Client: Which surface of the target does the binder cover?

Consultant: A patch of helix, neighbouring strands and loops on a DUF167 domain-containing protein from the Patescibacteria group.

Client: The binder is an antibody Fv, numbered sequentially along each chain.

Target: MEQTTYIHVRVSTKGRSESIEKKKDTYYITVKEKPERGAANKRVREILAQTLHGNPKEFRLVKGGTSPSKTYLFTNHSHHEN

Starting design: VH: DVQLQESGPSLVKPSQTLSLTCSVTGDSISTGQWSWIRKFPGNRLEYMGYVFSRGAKGYNPSLKSRISITRDTSKNQYYLDLNSVTTEDTATYYCANLNKDYWGQGTLVTVSA VL: DIVLTQSPATLSVTPGNSVSLSCRASQSVFSRLHWYQQKSHESPRLLIKAASQLVSGIPSRFSGSGSGTDFTLSINSVETEDFGMYFCQQVQLFPVTFGGGTKLEIK

Predicted complex (target, then binder):
Amino acid sequence: MEQTTYIHVRVSTKGRSESIEKKKDTYYITVKEKPERGAANKRVREILAQTLHGNPKEFRLVKGGTSPSKTYLFTNHSHHEN
Amino acid sequence: DVQLQESGPSLVKPSQTLSLTCSVTGDSISTGQWSWIRKFPGNRLEYMGYVFSRGAKGYNPSLKSRISITRDTSKNQYYLDLNSVTTEDTATYYCANLNKDYWGQGTLVTVSA
Amino acid sequence: DIVLTQSPATLSVTPGNSVSLSCRASQSVFSRLHWYQQKSHESPRLLIKAASQLVSGIPSRFSGSGSGTDFTLSINSVETEDFGMYFCQQVQLFPVTFGGGTKLEIK
């Protein structure tokens, strides 16, 4: 039912455009937000959710709060996705 | 009633840029994920990439150096540009919103000298 | 990239009989696997989402099962309208990938 995976992310902030690129086991995400913890993290979760066809709340930051290298826990609610 | 329709050339020469338009009616492209997917001869499907709110984009790494997906929300259209094409880019190209199971009818693009 | 391997490549069946189509993933996709049908000259149509959830409007003769790496699409009592291509799709890891397809044809 509920299953989890770790998602490794490298974040670039204050970008002119937004993007996501996967290299090996890491997602490289550029956002427009400043490096303030809440704003950039919220947008990163939105982009991950779109890319992995989930909801933002299924991605919980577990490592790297203010660091550009972050780890999210993705909770796979595949039977409850809508 | 939501409709997606691909438009653009059916024949492109090698080394040129393949450019397609997806026109969307019945829903707004300002939100949601809007994708390009292609089907090669022999029925192999390849996800090419997407554009998302505020113009955020994600591309299949196999195409990253050649692909651009952009949008114009005032026209409710989004676009595919694929640079430096070869005959291996011959395929039927679909625009799609996979989360809502919206698909265009597909347009065959042949890359030939 | 997650590779999805579908078998058989072609499946010939007499209408009224039942069939099962296989999709195997190169690594676990949990239950984040979808099934599509594509008939000649049509766009793909979603049949089953999340391995086993029948999409509204799809006939109940279609069903899906499996998790992890081994998935099955079953069609009970195949009808003539069911002939065409069937693809599995994983959405666990980017990029989204598709299986090579199974062609269901009349025997």

Consultant: Every structure and binding effect here is computed, not measured.

Client: In the first round, would you class heavy-chain G55H and G58F with light-chain A50L as predicted stronger, weaker or unchanged?

Consultant: Much weaker. The glycines lie beside target Glu18 and Ile20, while the alanine has no regular contact. The variant has no reliable pose. Bulk may crowd CDR-H2, but no single replacement can be blamed.

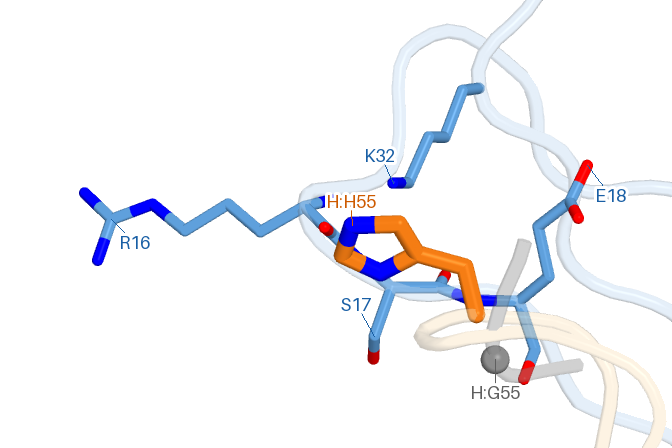
Heavy-chain G55H, overlaid on the earlier pose, near target Glu18 and Lys32, with the old side chain gray, the new orange and target residues blue. Only one of the repeated predictions is pictured each time, with dashes for its possible hydrogen bonds; the description keeps to bonds found in a majority of the models.

Client: If I introduce light-chain S31D and L93Q, does predicted binding go down?

Consultant: No, it holds about steady. Asp31, like the serine, only grazes target Ser78, now also Asn76. Gln93 rests against target Lys22, which leucine brushed. Neither adds a hydrogen bond, and we keep the starting design.

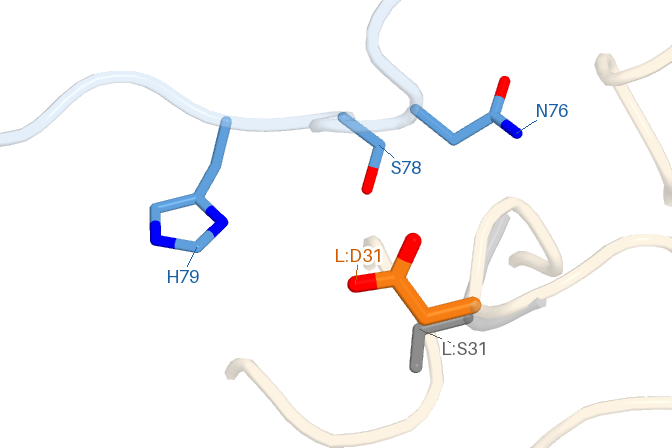
Light-chain S31D near target Asn76, Ser78 and His79.

Client: Where do heavy-chain Y50I and R54N with light-chain S31H land against the best design so far?

Consultant: Far below it, with no dependable predicted pose. Tyr50 hydrogen-bonded to target Thr51, Ser31 had little contact, and Arg54 formed salt bridges with target Glu18 and Glu33. Losing that positive charge could matter, though it isn't tested alone.

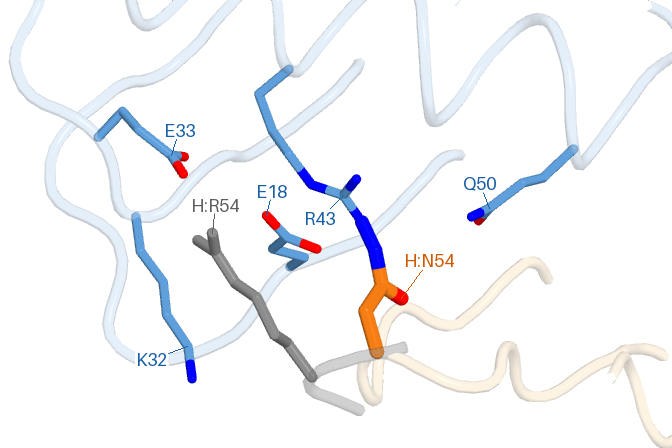
Heavy-chain R54N near target Glu18, Glu33 and Arg43.

Client: Do heavy-chain S53Y and light-chain L93Y gain or lose predicted affinity?

Consultant: They lose it. Tyr53 lies against target Arg43 and keeps the backbone hydrogen bond, but the serine's side-chain bond disappears, a possible cause. Tyr93, like leucine, only skims the target.

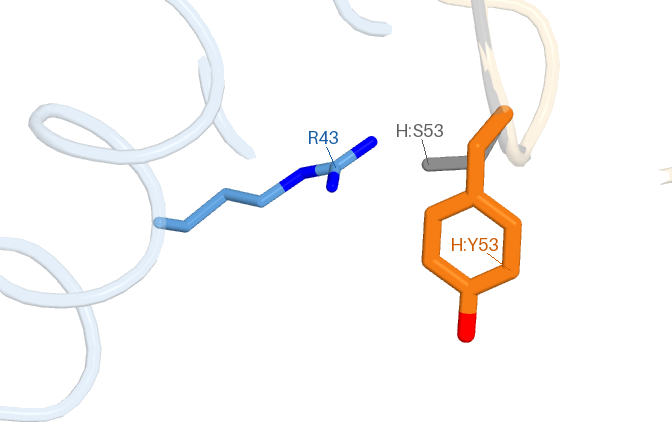
Heavy-chain S53Y beside target Arg43.

Client: What do heavy-chain F52L and N99R with light-chain F30Y do to modelled affinity?

Consultant: They raise it, and all carry forward. Asn99 hydrogen-bonded to target His53; the longer arginine lies against it and reaches the backbone of target Ala49 and Gly54. Leu52 keeps contact with target Gln50, and Tyr30 extends from target Gln3 to Thr5. Together these apparently outweigh heavy-chain Ser53 losing its bonds to target Arg43.

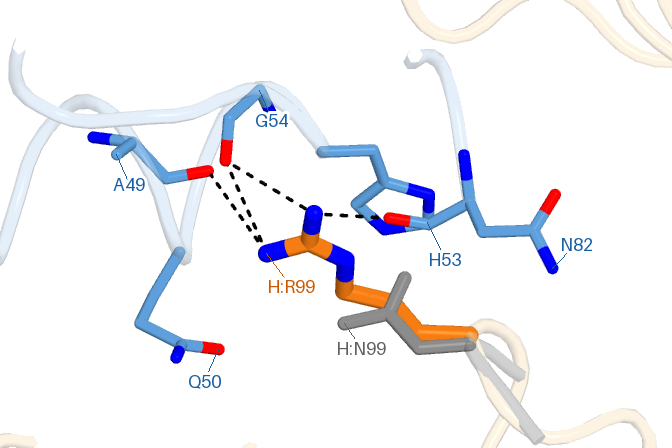
Heavy-chain N99R near target Ala49, His53 and Gly54.

Client: Are light-chain R32E and V96S predicted to be stronger, weaker or unchanged?

Consultant: Far weaker, with no trustworthy pose. Arg32 hydrogen-bonded to target Leu52's backbone and lay against Phe74; glutamate cannot donate that bond. Val96 only brushed target His53, but its replacement may contribute too.

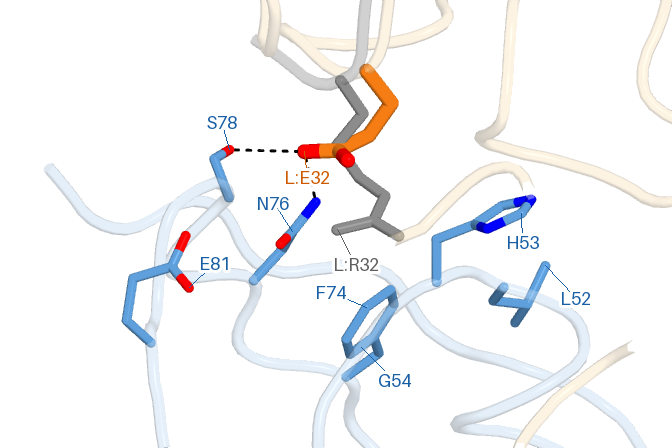
Light-chain R32E near target Leu52, Phe74 and Asn76.

Client: With heavy-chain R99W, does computed binding drop?

Consultant: Yes, sharply. Tryptophan still meets target His53 but loses arginine's bonds to the backbone of Ala49 and Gly54. Covering the histidine seems insufficient without a flexible hydrogen-bond donor.

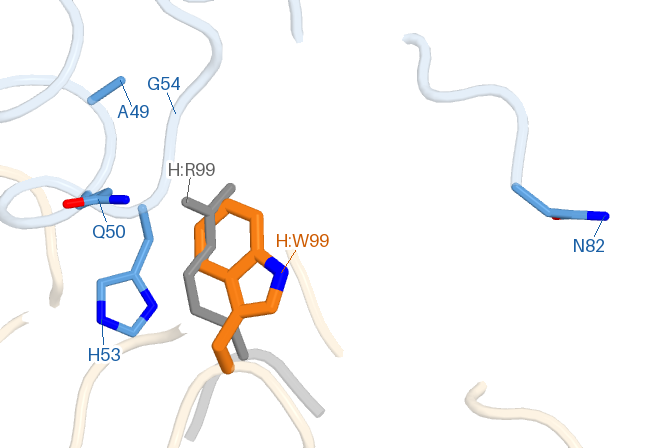
Heavy-chain R99W near target Ala49, His53 and Gly54.

Client: Where does light-chain V91I fall against the best design so far?

Consultant: Above it in the predictions, so it stays. Both side chains nestle against target His53, and isoleucine's extra carbon probably fills the space better.

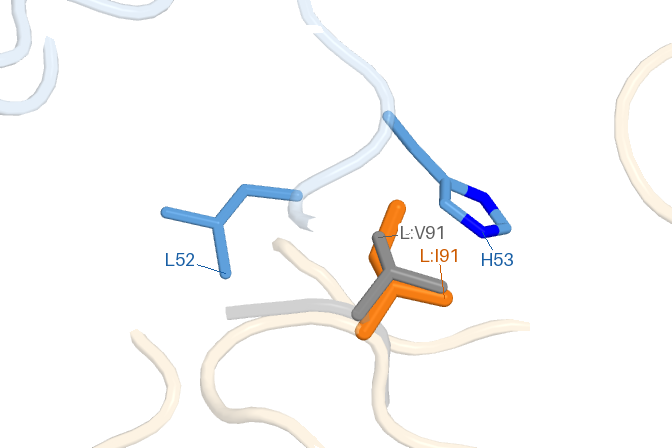
Light-chain V91I beside target Leu52 and His53.

Client: Does light-chain I91W gain or lose expected affinity?

Consultant: It loses a great deal. Isoleucine's contact with target His53 gives way to an uncertain pose, suggesting too little room for a large, rigid ring.

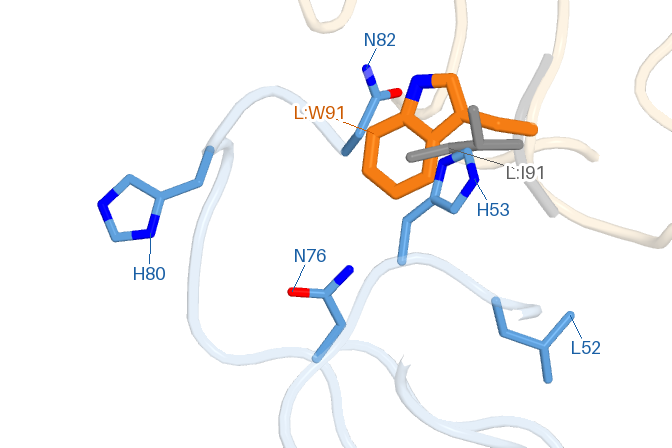
Light-chain I91W near target Leu52, His53 and Asn76.

Client: How do heavy-chain Q33L and R99S affect predicted affinity?

Consultant: They lower it greatly. Leu33 touches target Gln50 but cannot hydrogen-bond to its backbone as glutamine did. Ser99 appears too short to reach target Ala49, His53 or Gly54. New light-chain hydrogen bonds elsewhere don't seem to compensate.

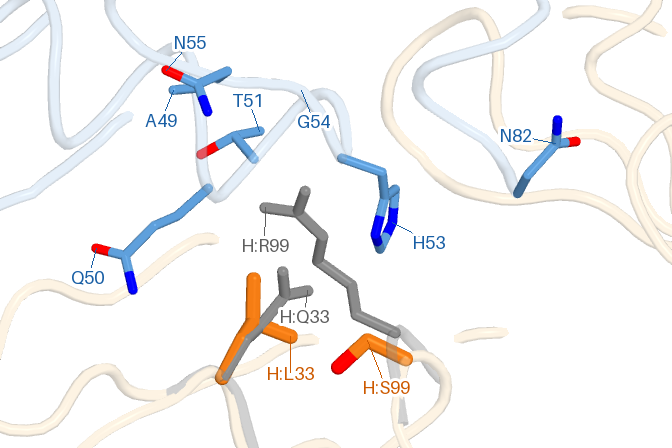
Heavy-chain Q33L and R99S near target Gln50, His53 and Gly54.

Client: How would you sort light-chain S31T with L93D: stronger, weaker or unchanged?

Consultant: Predicted stronger, and both are kept. Thr31 hydrogen-bonds to target Gln3, which serine only grazed. Asp93 turns leucine's loose contacts into a salt bridge with target Lys22 and a hydrogen bond to Tyr27. A negative charge suits those partners, though either replacement could drive the gain.

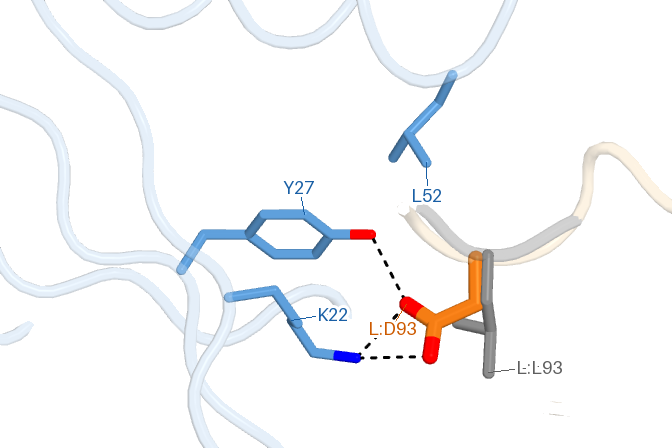
Light-chain L93D near target Lys22, Tyr27 and Leu52.

Client: If I make heavy-chain Y50V, does modelled binding go down?

Consultant: No, it goes up, and valine carries forward. Tyrosine lay against target Ile20 and hydrogen-bonded to Thr51, whereas valine has no lasting contact. However, heavy-chain Gln33 now meets target His53, and heavy-chain Ser53 gains bonds to Arg43 and Gln50, although heavy-chain Arg99 releases Ala49. Removing the ring may let its neighbours settle closer. It also suggests that losing this tyrosine wasn't itself the problem in round three.

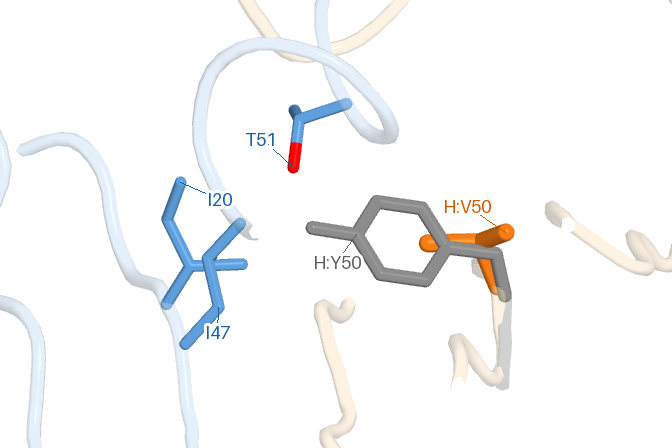
Heavy-chain Y50V near target Ile20, Ile47 and Thr51.

Client: Where does heavy-chain R99K land against the best design so far?

Consultant: Roughly on par in the predictions, so arginine stays. Lysine preserves the contact with target His53 and the bond to Gly54's backbone, dropping the bond to Asn55. A long, positive donor appears to be what counts.

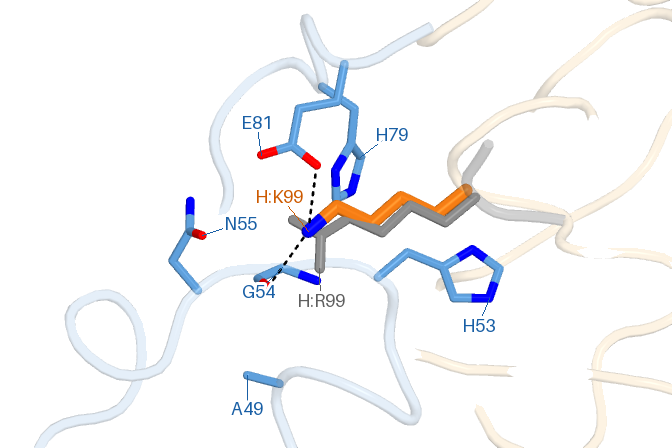
Heavy-chain R99K near target His53, Gly54 and Asn55.

Client: Does heavy-chain Y59F gain or lose computed affinity?

Consultant: Neither, and it isn't adopted. Both rings make only glancing contact with target Ile20, so the hydroxyl seems dispensable.

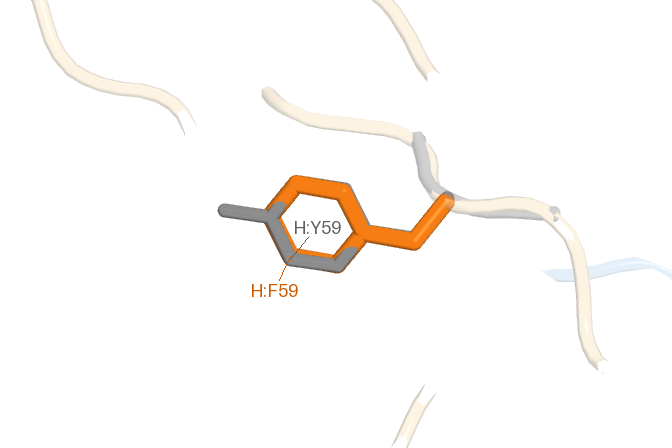
Heavy-chain Y59F, with no target residue close enough to draw.

Client: What do heavy-chain Q33H and G58N with light-chain Y30D do to predicted affinity?

Consultant: They lower it steeply. His33 keeps the bond to target Gln50's backbone, Asn58 presses against target Ile20, and Asp30 loses tyrosine's contact with target Thr5. Heavy-chain Ser53 releases target Arg43, and heavy-chain Lys57 loses its backbone pairing with target Glu18. CDR-H2 may be displaced, as suspected in round one, but the effects can't be separated.

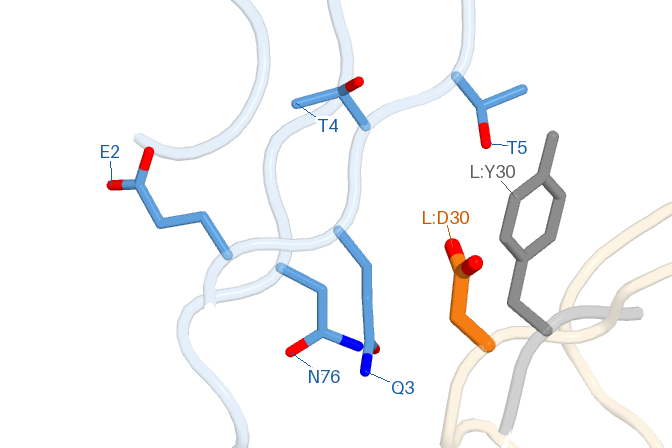
Light-chain Y30D near target Gln3, Thr4 and Thr5.

Client: Do heavy-chain S53W and light-chain D93P come out stronger, weaker or unchanged?

Consultant: Weaker, by prediction. Trp53 lies against target Arg43 and Glu46 and retains its backbone bonds, but forfeits serine's side-chain bonds to Arg43 and Gln50. Pro93 touches target Lys22 without the salt bridge or the bond to Tyr27. Trading polar bonds for surface contact probably costs at one or both sites.

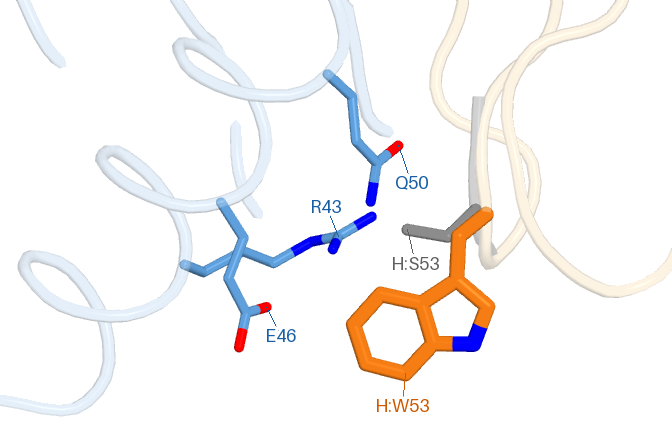
Heavy-chain S53W near target Arg43, Glu46 and Gln50.

Client: Which design is best overall?

Consultant: The one from round twelve, with heavy-chain Y50V, F52L and N99R and light-chain F30Y, S31T, V91I and L93D. It is predicted to bind far better than the start, with a confidently modelled interface.

Final design: VH: DVQLQESGPSLVKPSQTLSLTCSVTGDSISTGQWSWIRKFPGNRLEYMGVVLSRGAKGYNPSLKSRISITRDTSKNQYYLDLNSVTTEDTATYYCANLRKDYWGQGTLVTVSA VL: DIVLTQSPATLSVTPGNSVSLSCRASQSVYTRLHWYQQKSHESPRLLIKAASQLVSGIPSRFSGSGSGTDFTLSINSVETEDFGMYFCQQIQDFPVTFGGGTKLEIK

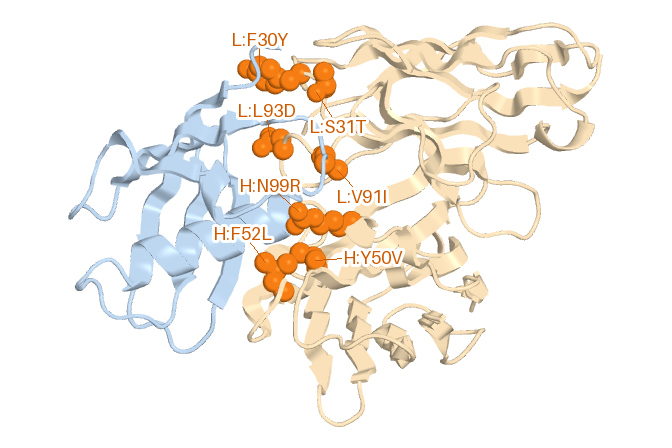
The final complex, with the target pale blue, the binder pale orange and changed side chains as orange spheres.

Client: So what does this target want from a binder?

Consultant: Around target His53 and Gly54, the predictions favor a long, positive donor, arginine or lysine, at heavy-chain 99 and a medium-sized hydrophobe, isoleucine, at light-chain 91. They also favor valine over tyrosine at heavy-chain 50. Those preferences rest on single replacements.

Less certainly, they favor matched polar partners. On the heavy chain, that means Gln33 and Ser53 at target Gln50 and Arg43, and Arg54 at Glu18 and Glu33, with Lys57's backbone pairing intact. On the light chain, it means Tyr30 and Thr31 at target Gln3, Arg32 at Leu52's backbone, and Asp93 at Lys22 and Tyr27.

Avoid tryptophan at heavy-chain 99 or light-chain 91, and be wary of rings at heavy-chain 53, replacing heavy-chain Gly55 or Gly58, or reversing light-chain Arg32's charge.